# A minibinder against an AcrR family regulator

The starting design is an 88-residue minibinder that lays two helices, joined by a loop, across a helical surface of an AcrR family transcriptional regulator from Sphingopyxis. Every structure and binding verdict here comes from computation, not from experiment.

Target: MTGRKTEAAKSEDLAQLNTRDRILAVARSIVDEKGEAAATMKAVAKGAGVSRQAVYLHFSDRSQLLSALSDYIDEKLGIGDWMEQIEALDSGIAMLRMLAVTRCQRSVGLVTLVRSVESGRFRNQAASSAWFRRHWWNIAWVERVIVRQLHTEGLLHPSWIMRDAATFLVTLFALRNWDDLTQVGGWSTDHYIETLSAVAVAALTSPNTLPKDDAAGSDKTGR

Starting design: MSVDYEREAESFIAILEYLASQRLTKSLKRMAVKFFLYIINSLPKDLSDKLKKKIKGAENSSNKDFRKILDELIDELEKFLKEYRESQ

Predicted structure:
């Protein structure tokens, strides 16, 4: 299709109606086959059968295209279904393990976009804002579902503020840590899942500060 | 354990803006409403009660109406932030 429409092509284009999603599907194919650097605005436009100007109507720059691509991949991976599956569990420890499994699966699905996802926070104001909005959504979900379940079961150590525990978990399972441990450090998927699950459980069920030495010399602290 | 009302309201706006940018499914709307009802407990009671009225049952609304509710929640939180910052 050359970008012009006849009546029959109009019916075909209605079956392919979401031009935005067609652009993202092409971008994913390019990234998966040729790497992130190959997914230029020109290459994506060519692959989607649209003008570069049409691509710019949907994505103001390549950074926003790649950010939207990570959201598109999340949707295709079924992140919402994973979150519902975790919510249906009745054990906070089981939720932590399932979080490790699903974060690992998400990280594998985003392996070709690691640099774009990790650097988006610092790239420009729009990308930074999008990153922070997703970040706060993730923290809020982890707090309400996982940390609250641990607290209800009496497993969350009282030294933890619930929001801080949720922030810690989101940080622990960040894509960067997956990349550093598996792609750089050579950890297998099973090693990542088992170790990070154990670390998450140990951290949240133990004090988050070291014991104070109340026998310290001339310093008698009530705290 | 002290809650910073300004930070909580800013975080809530960020969540609402995130959801406004997403494709809305029945599943996402259900999860969002559960989060909204949880998050408002960290806000002053008068604001929390006002927002709760808009949130209850929203998961059953159309995507268009749900987006309108998101906008209304953002508007109320921005109004709160303006008044709160002026009082500090």
């Amino acid at each position: 299709m050359t970008g012009r429409k006849t009546e029959a092509a109009k019916s075909e284009d209605l079956a392919q109606l979401n031009t935005r999603d067609r652009i993202l599907a092409v971008a994913r194919s390019i990234v998966d086959e040729k790497g992130e650097a190959a997914a230029t605005m020109k290459a994506v436009a060519k692959g989607a059968g649209v003008s570069r100007q049409a691509v710019y109507l949907h994505f103001s720059d390549r950074s926003q295209l790649l950010s939207a691509l990570s959201d598109y991949i999340d949707e295709k991976l079924g992140i919402g279904d994973w979150m519902e599956q975790i919510e249906a569990l009745d054990s906070g420890i089981a939720m932590l393990r399932m979080l490790a499994v699903t974060r690992c699966q998400r990280s594998v699905g985003l392996v070709t976009l690691v640099r774009s996802v990790e650097s988006g926070r610092f790239r420009n104001q729009a990308a930074s804002s999008a990153w922070f909005r997703r970040h706060w959504w993730n923290i809020a979900w982890v707090e309400r579902v996982i940390v609250r379940q641990l607290h209800t079961e009496g497993l969350l150590h009282p030294s933890w503020i619930m929001r801080d525990a949720a922030t810690f978990l989101v940080t622990l399972f960040a894509l960067r840590n997956w990349d550093d441990l598996t792609q750089v450090g050579g950890w297998s998927t099973d090693h990542y899942i088992e170790t990070l699950s154990a670390v998450a459980v140990a951290a949240l069920t133990s004090p988050n500060t070291l014991p104070k030495d109340d026998a310290a010399g001339s310093d008698k602290t009530g705290r | 354990m002290s809650v910073d009302y300004e930070r909580e309201a800013e975080s809530f706006i960020a969540i609402l803006e995130y959801l406004a940018s997403q494709r809305l499914t029945k599943s996402l709307k259900r999860m969002a409403v559960k989060f909204f009802l949880y998050i408002i407990n960290s806000l002053p009671k008068d604001l929390s009660d006002k927002l709760k009225k808009k949130i209850k049952g929203a998961e059953n609304s159309s995507n268009k109406d749900f987006r309108k509710i998101l906008d209304e929640l953002i508007d109320e939180l921005e109004k709160f932030l303006k008044e709160y910052r002026e009082s500090q």

Binder helix 1 rests on the target's Arg133, Trp136 and Trp137. The loop reaches the target's Glu75, and helix 2 runs past its Glu84, Glu87 and Arg144 to Glu143 and Arg148.

Each mutant is made from, and compared with, the working design, meaning the best so far. Mutations are always in the binder, and the residues they contact belong to the target.

## The loop and its flanking helices

What does Gln22 to Phe do in the loop, where the glutamine only grazes Asp71?

Result: The mutant underperforms in silico and is set aside. It has no reliable docked position, but a nonpolar ring is plausibly a poor neighbor for a carboxylate.

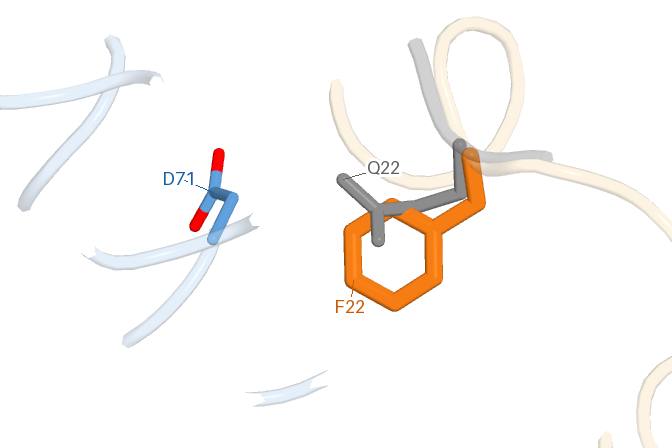
Gln22 to Phe near Asp71, overlaid on the earlier design's pose, with the old side chain gray, the new one orange and target residues blue. The close-ups each come from a single predicted structure, whose polar contacts are dashed; the text follows the consensus of the predictions, so the two can differ.

Ala14 in helix 1 sits against Arg133 and Trp136. How does Ala14 to Tyr fare?

Result: Binding is predicted to be impaired, and the placement becomes uncertain. A site filled by a methyl group may lack room for a ring.

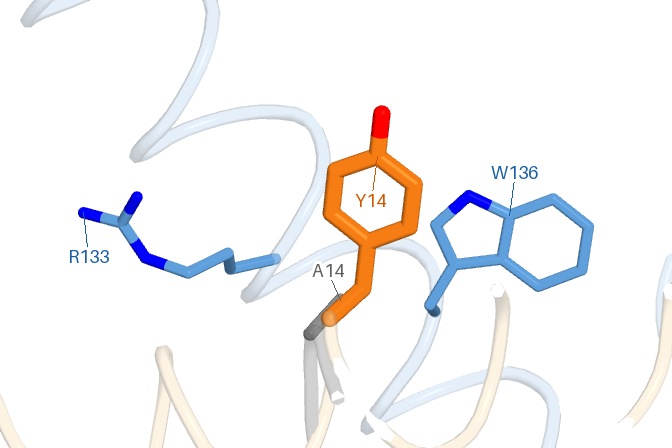
Ala14 to Tyr beside Arg133 and Trp136.

Arg23 in the loop lies against Glu75 and forms a salt bridge with it. What follows from Arg23 to Asn?

Result: This is expected to hurt, so arginine stays. No dependable pose emerges, perhaps because asparagine has neither the charge nor the reach for that bridge.

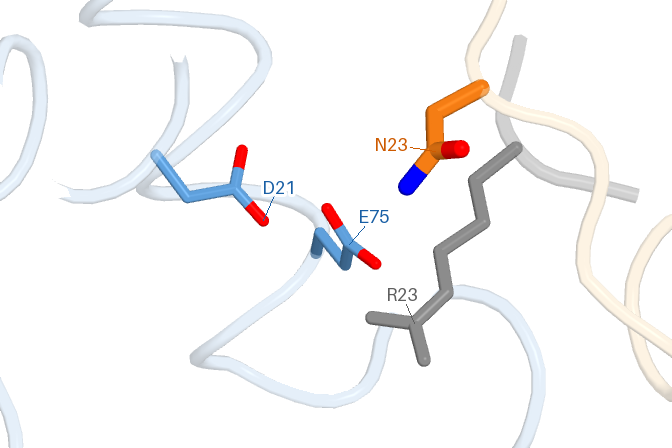
Arg23 to Asn with Asp21 and Glu75.

Met1 at the binder's tip brushes Ile161, while Leu19 in helix 1 rests on Trp137. What if Met1 to Lys and Leu19 to Trp come together?

Result: The pair underperforms badly in silico and cannot be placed with confidence. Tryptophan may crowd Trp137, although its effect cannot be separated from the lysine's.

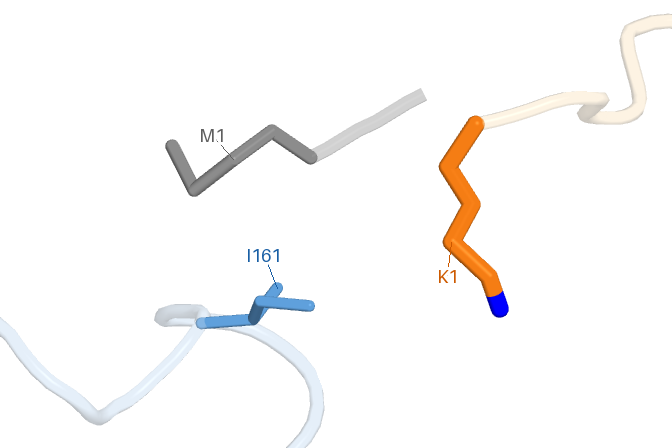
Met1 to Lys near Ile161, overlaid on the earlier design's pose.

Ser27 in helix 2 hydrogen-bonds to Glu84. What is the effect of Ser27 to Leu?

Result: The mutation is predicted to impair binding and leaves the pose unresolved. Leucine cannot offer that hydrogen bond and probably fits this acidic patch poorly.

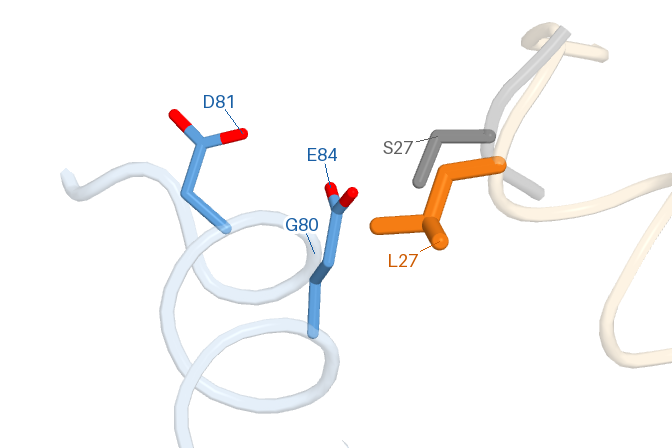
Ser27 to Leu with Gly80, Asp81 and Glu84.

Tyr18 in helix 1 lies across Arg133, Arg134 and Trp137. How does Tyr18 to Met compare?

Result: It underperforms in silico, with no trustworthy pose. A flexible chain likely covers arginine and tryptophan less well than a flat ring does.

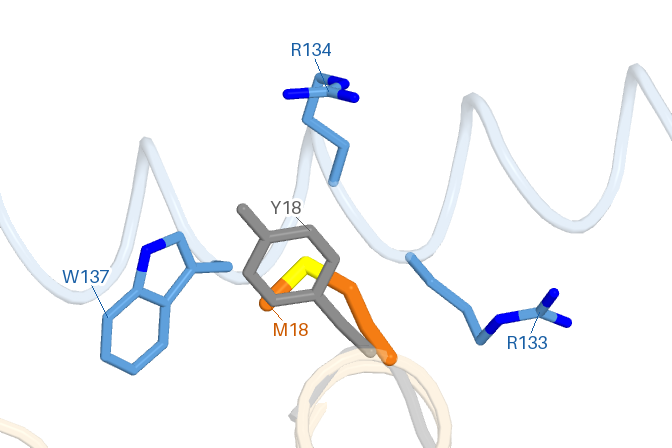
Tyr18 to Met with Arg133, Arg134 and Trp137, overlaid on the earlier design's pose.

Back at the salt bridge with Glu75, what does Arg23 to Tyr bring?

Result: Tyrosine is expected to hurt, and docking is again uncertain. Both neutral replacements fall short, suggesting that the positive charge matters. The starting design remains the working design.

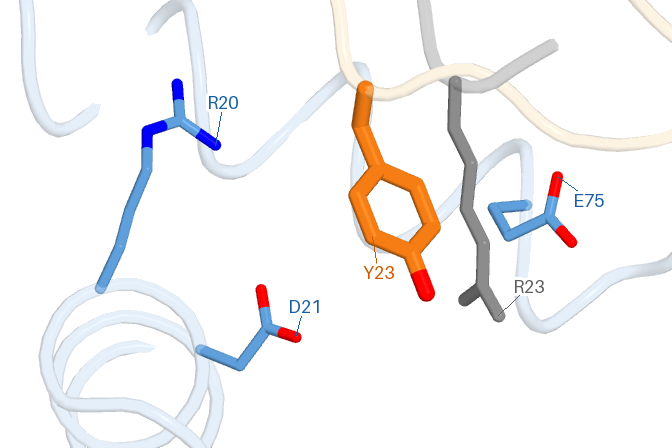
Arg23 to Tyr with Arg20, Asp21 and Glu75.

## Around the target's tryptophans and Arg133

Leu19 rests on Trp137. What happens with Leu19 to Phe?

Result: Predicted binding is about unchanged, and leucine is kept. Phe19 still meets Trp137, and Met31 now does too. However, Ile15 leaves Trp136, Met31 leaves Glu87 and Tyr38 loses its hydrogen bond to Glu143, so gains and losses may cancel.

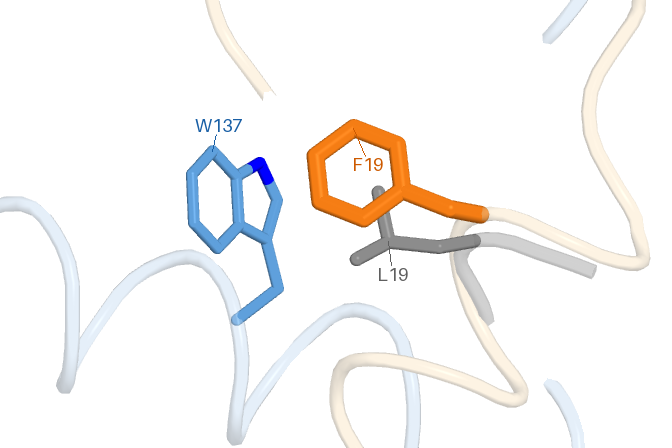
Leu19 to Phe beside Trp137.

Ser11 in helix 1 skims Trp136, and Met31 in helix 2 contacts Met83 and Glu87. What comes of Ser11 to Ile with Met31 to Gln?

Result: This mutant outperforms by a wide margin in silico and becomes the working design. Ile11 settles onto Trp136, and Gln31 lies against Met83 and Trp137. Isoleucine plausibly covers the indole better, while glutamine may suit a partly polar site. Neither is tested alone, so the credit belongs to the pair.

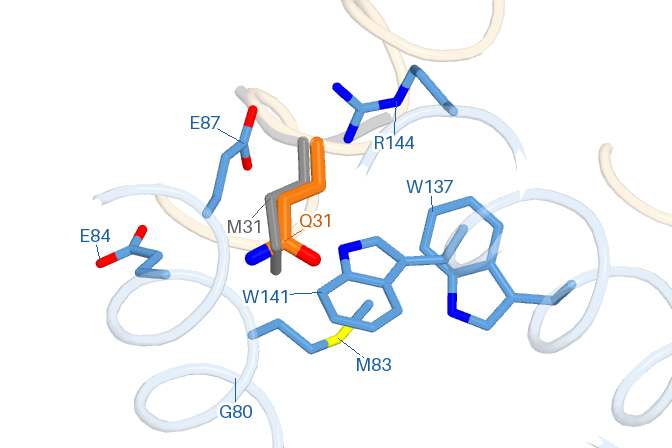
Met31 to Gln among Gly80, Met83, Glu84, Glu87, Trp137, Trp141 and Arg144.

Tyr18 still spans Arg133, Arg134 and Trp137. What does removing its hydroxyl, Tyr18 to Phe, do?

Result: It is predicted to improve binding and is carried forward. The partners stay the same, so contacts alone do not explain the gain. Taken with the methionine mutant, this suggests that the ring is useful and the hydroxyl dispensable.

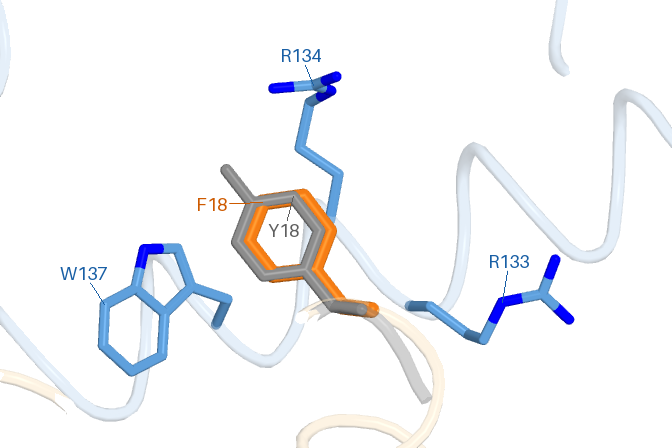
Tyr18 to Phe with Arg133, Arg134 and Trp137.

Glu17 in helix 1 leans on Arg133 and forms a salt bridge with it, while Lys26 in helix 2 has no lasting target contact. How do Glu17 to Gln and Lys26 to Pro fare together?

Result: The pair is expected to help, and both join the working design. Gln17 stays against Arg133, with a hydrogen bond replacing the salt bridge. Pro26 makes no lasting contact either, though proline might steady the start of the helix. Either mutation could be responsible.

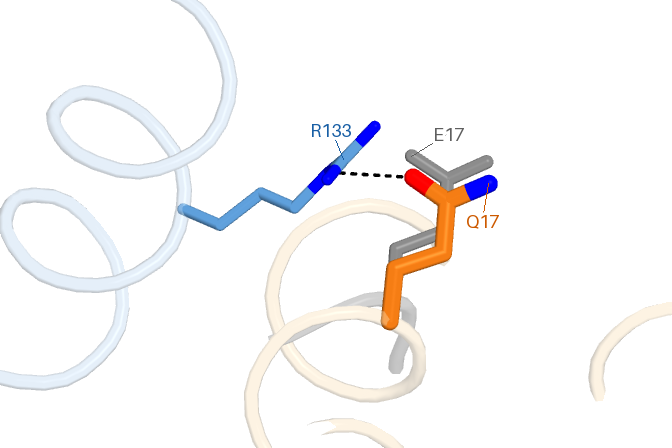
Glu17 to Gln beside Arg133.

## Along helix 2

Ile39 has no persistent partner on the target. What about Ile39 to Leu?

Result: A large impairment of binding is predicted, so isoleucine stays. Leu39 grazes Arg163, and Phe35 gains contact with Trp141. These small shifts do not account for the drop.

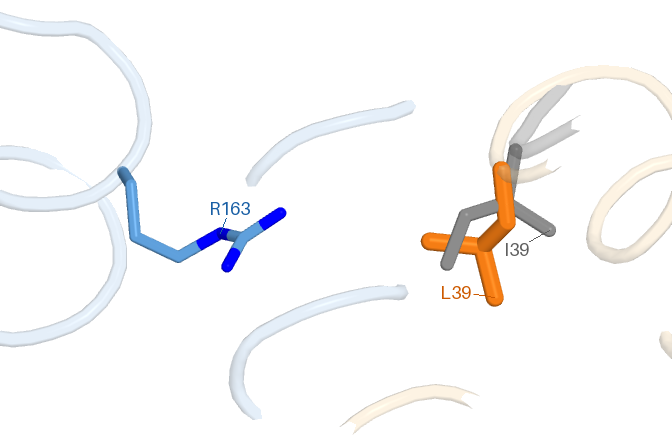
Ile39 to Leu near Arg163.

Ala32 lightly touches Trp137, and Phe35 rests on Trp137 and Ala140. What follows from Ala32 to Pro with Phe35 to Leu?

Result: The combination is expected to hurt severely and is dropped. Pro32 contacts Trp137, and Leu35 adds Arg144 to the old partners. Yet Leu28 and Gln31 come off Trp137, and Ser27 loses its hydrogen bond to Glu84. A mid-helix proline may distort the backbone, but neither mutation is isolated.

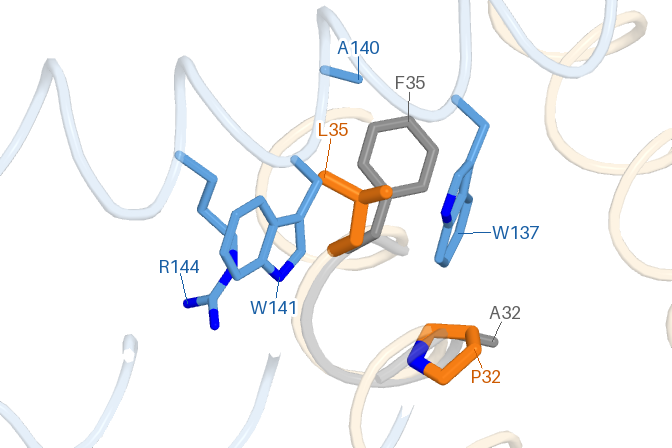
Phe35 to Leu and Ala32 to Pro with Trp137, Ala140, Trp141 and Arg144.

## The face of helix 1

In the working design, Ala14 contacts Arg133 and Leu19 contacts Trp137. What do Ala14 to Asp and Leu19 to Ile change?

Result: The mutant underperforms in silico and is not kept. Both positions retain their partners, but Leu28 loses Trp137. Aspartate forms no salt bridge with Arg133 and may be costly to bury, or isoleucine's branching may disturb the packing.

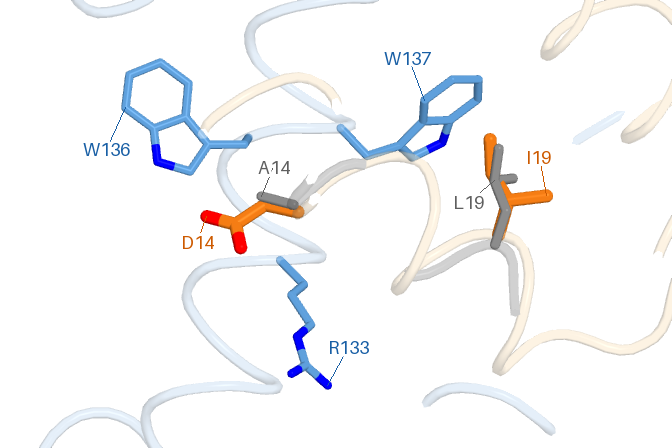
Ala14 to Asp and Leu19 to Ile with Arg133, Trp136 and Trp137.

Ile15 lies against both Trp136 and Trp137. What does Ile15 to Lys do?

Result: It is predicted to impair binding greatly, so isoleucine remains. No convincing pose is found, probably because a charge replaces a hydrophobic contact at the center of the interface.

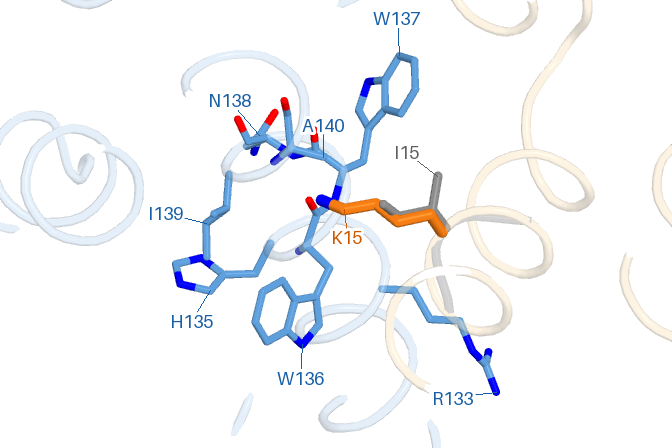
Ile15 to Lys near Arg133, Trp136, Trp137 and Ala140, overlaid on the earlier design's pose.

## Where helix 2 passes Trp137

Phe35 covers Trp137 and Ala140. How does Phe35 to Thr compare?

Result: The mutant outperforms in silico and becomes the working design. Thr35 keeps both partners and adds a hydrogen bond to Arg144. Arg23 gains Tyr72, and Ser27 meets Gly80 and trades its Glu84 hydrogen bond for one to the Asp81 backbone. Leu28 and Gln31 lose their packing on Trp137. The small polar side chain may let the helix reseat while engaging the arginine.

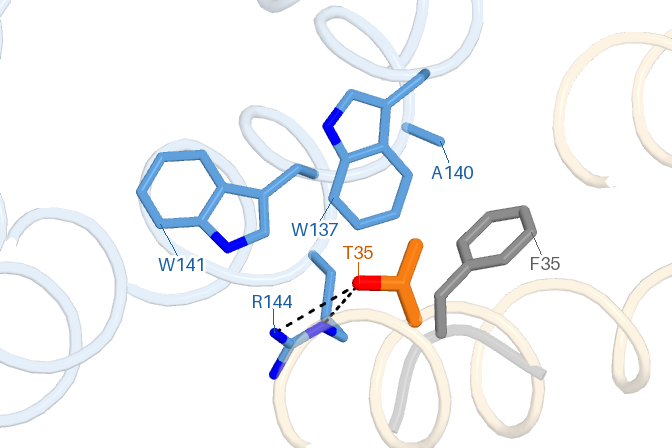
Phe35 to Thr with Trp137, Ala140, Trp141 and Arg144.

Leu28 now only brushes Gly80, Met83 and Trp137. What is the effect of Leu28 to Tyr?

Result: The mutant performs about equally in silico, and leucine stays. Tyr28 presses against all three and hydrogen-bonds to Trp137, but Gln31 loses its packing on Trp141, which may offset the gain.

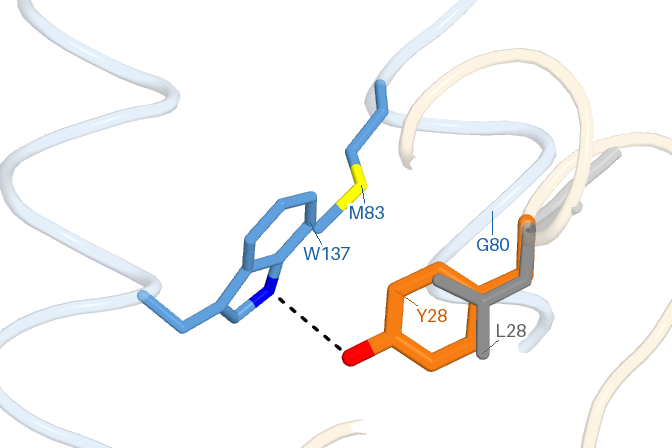
Leu28 to Tyr with Gly80, Met83 and Trp137.

## The whole interface

The best design carries Ser11 to Ile, Glu17 to Gln, Tyr18 to Phe, Lys26 to Pro, Met31 to Gln and Phe35 to Thr. It far outperforms the start in silico, and its interface is predicted with confidence.

Final design: MSVDYEREAEIFIAILQFLASQRLTPSLKRQAVKTFLYIINSLPKDLSDKLKKKIKGAENSSNKDFRKILDELIDELEKFLKEYRESQ

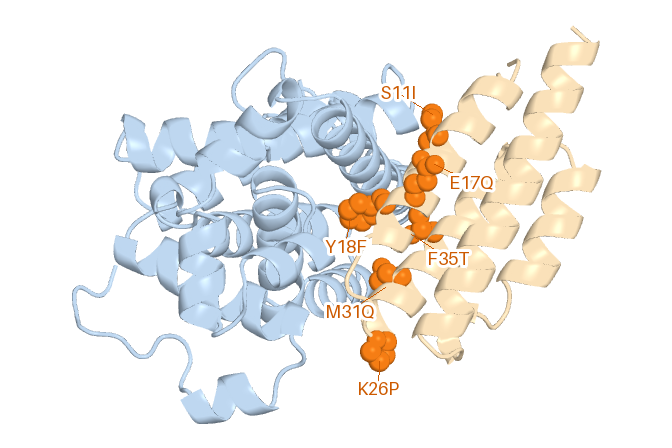
The final complex, with the target pale blue, the binder pale orange and side chains that differ from the start as orange spheres.

## What this target wants

The predictions favor a hydrophobic helix 1 face over the target's Trp136 and Trp137, built from binder Ile11, Ile15 and Leu19. They also favor a small Ala14 and an aromatic Phe18 beside the target's Arg133.

Elsewhere the modelled interface is largely polar. Binder Arg23 forms salt bridges with Asp21 and Glu75, Gln22 hydrogen-bonds to Asp71, and Ser27 to Asp81. Gln31 hydrogen-bonds to Glu87, Trp141 and Arg144, and Thr35 also engages Arg144. Binder Glu8, Arg30, Lys34 and Tyr38 pair with Arg163, Glu84, Glu87 and Glu143 respectively, though these four are never varied.

The predictions disfavor lysine at binder position 15, a bulky ring at 14, loss of the ring at 18, neutral residues at 23, large nonpolar residues at 22 or 27, and leucine at 39. Trp19 and Pro32 deserve caution, although each appears only in a double mutant.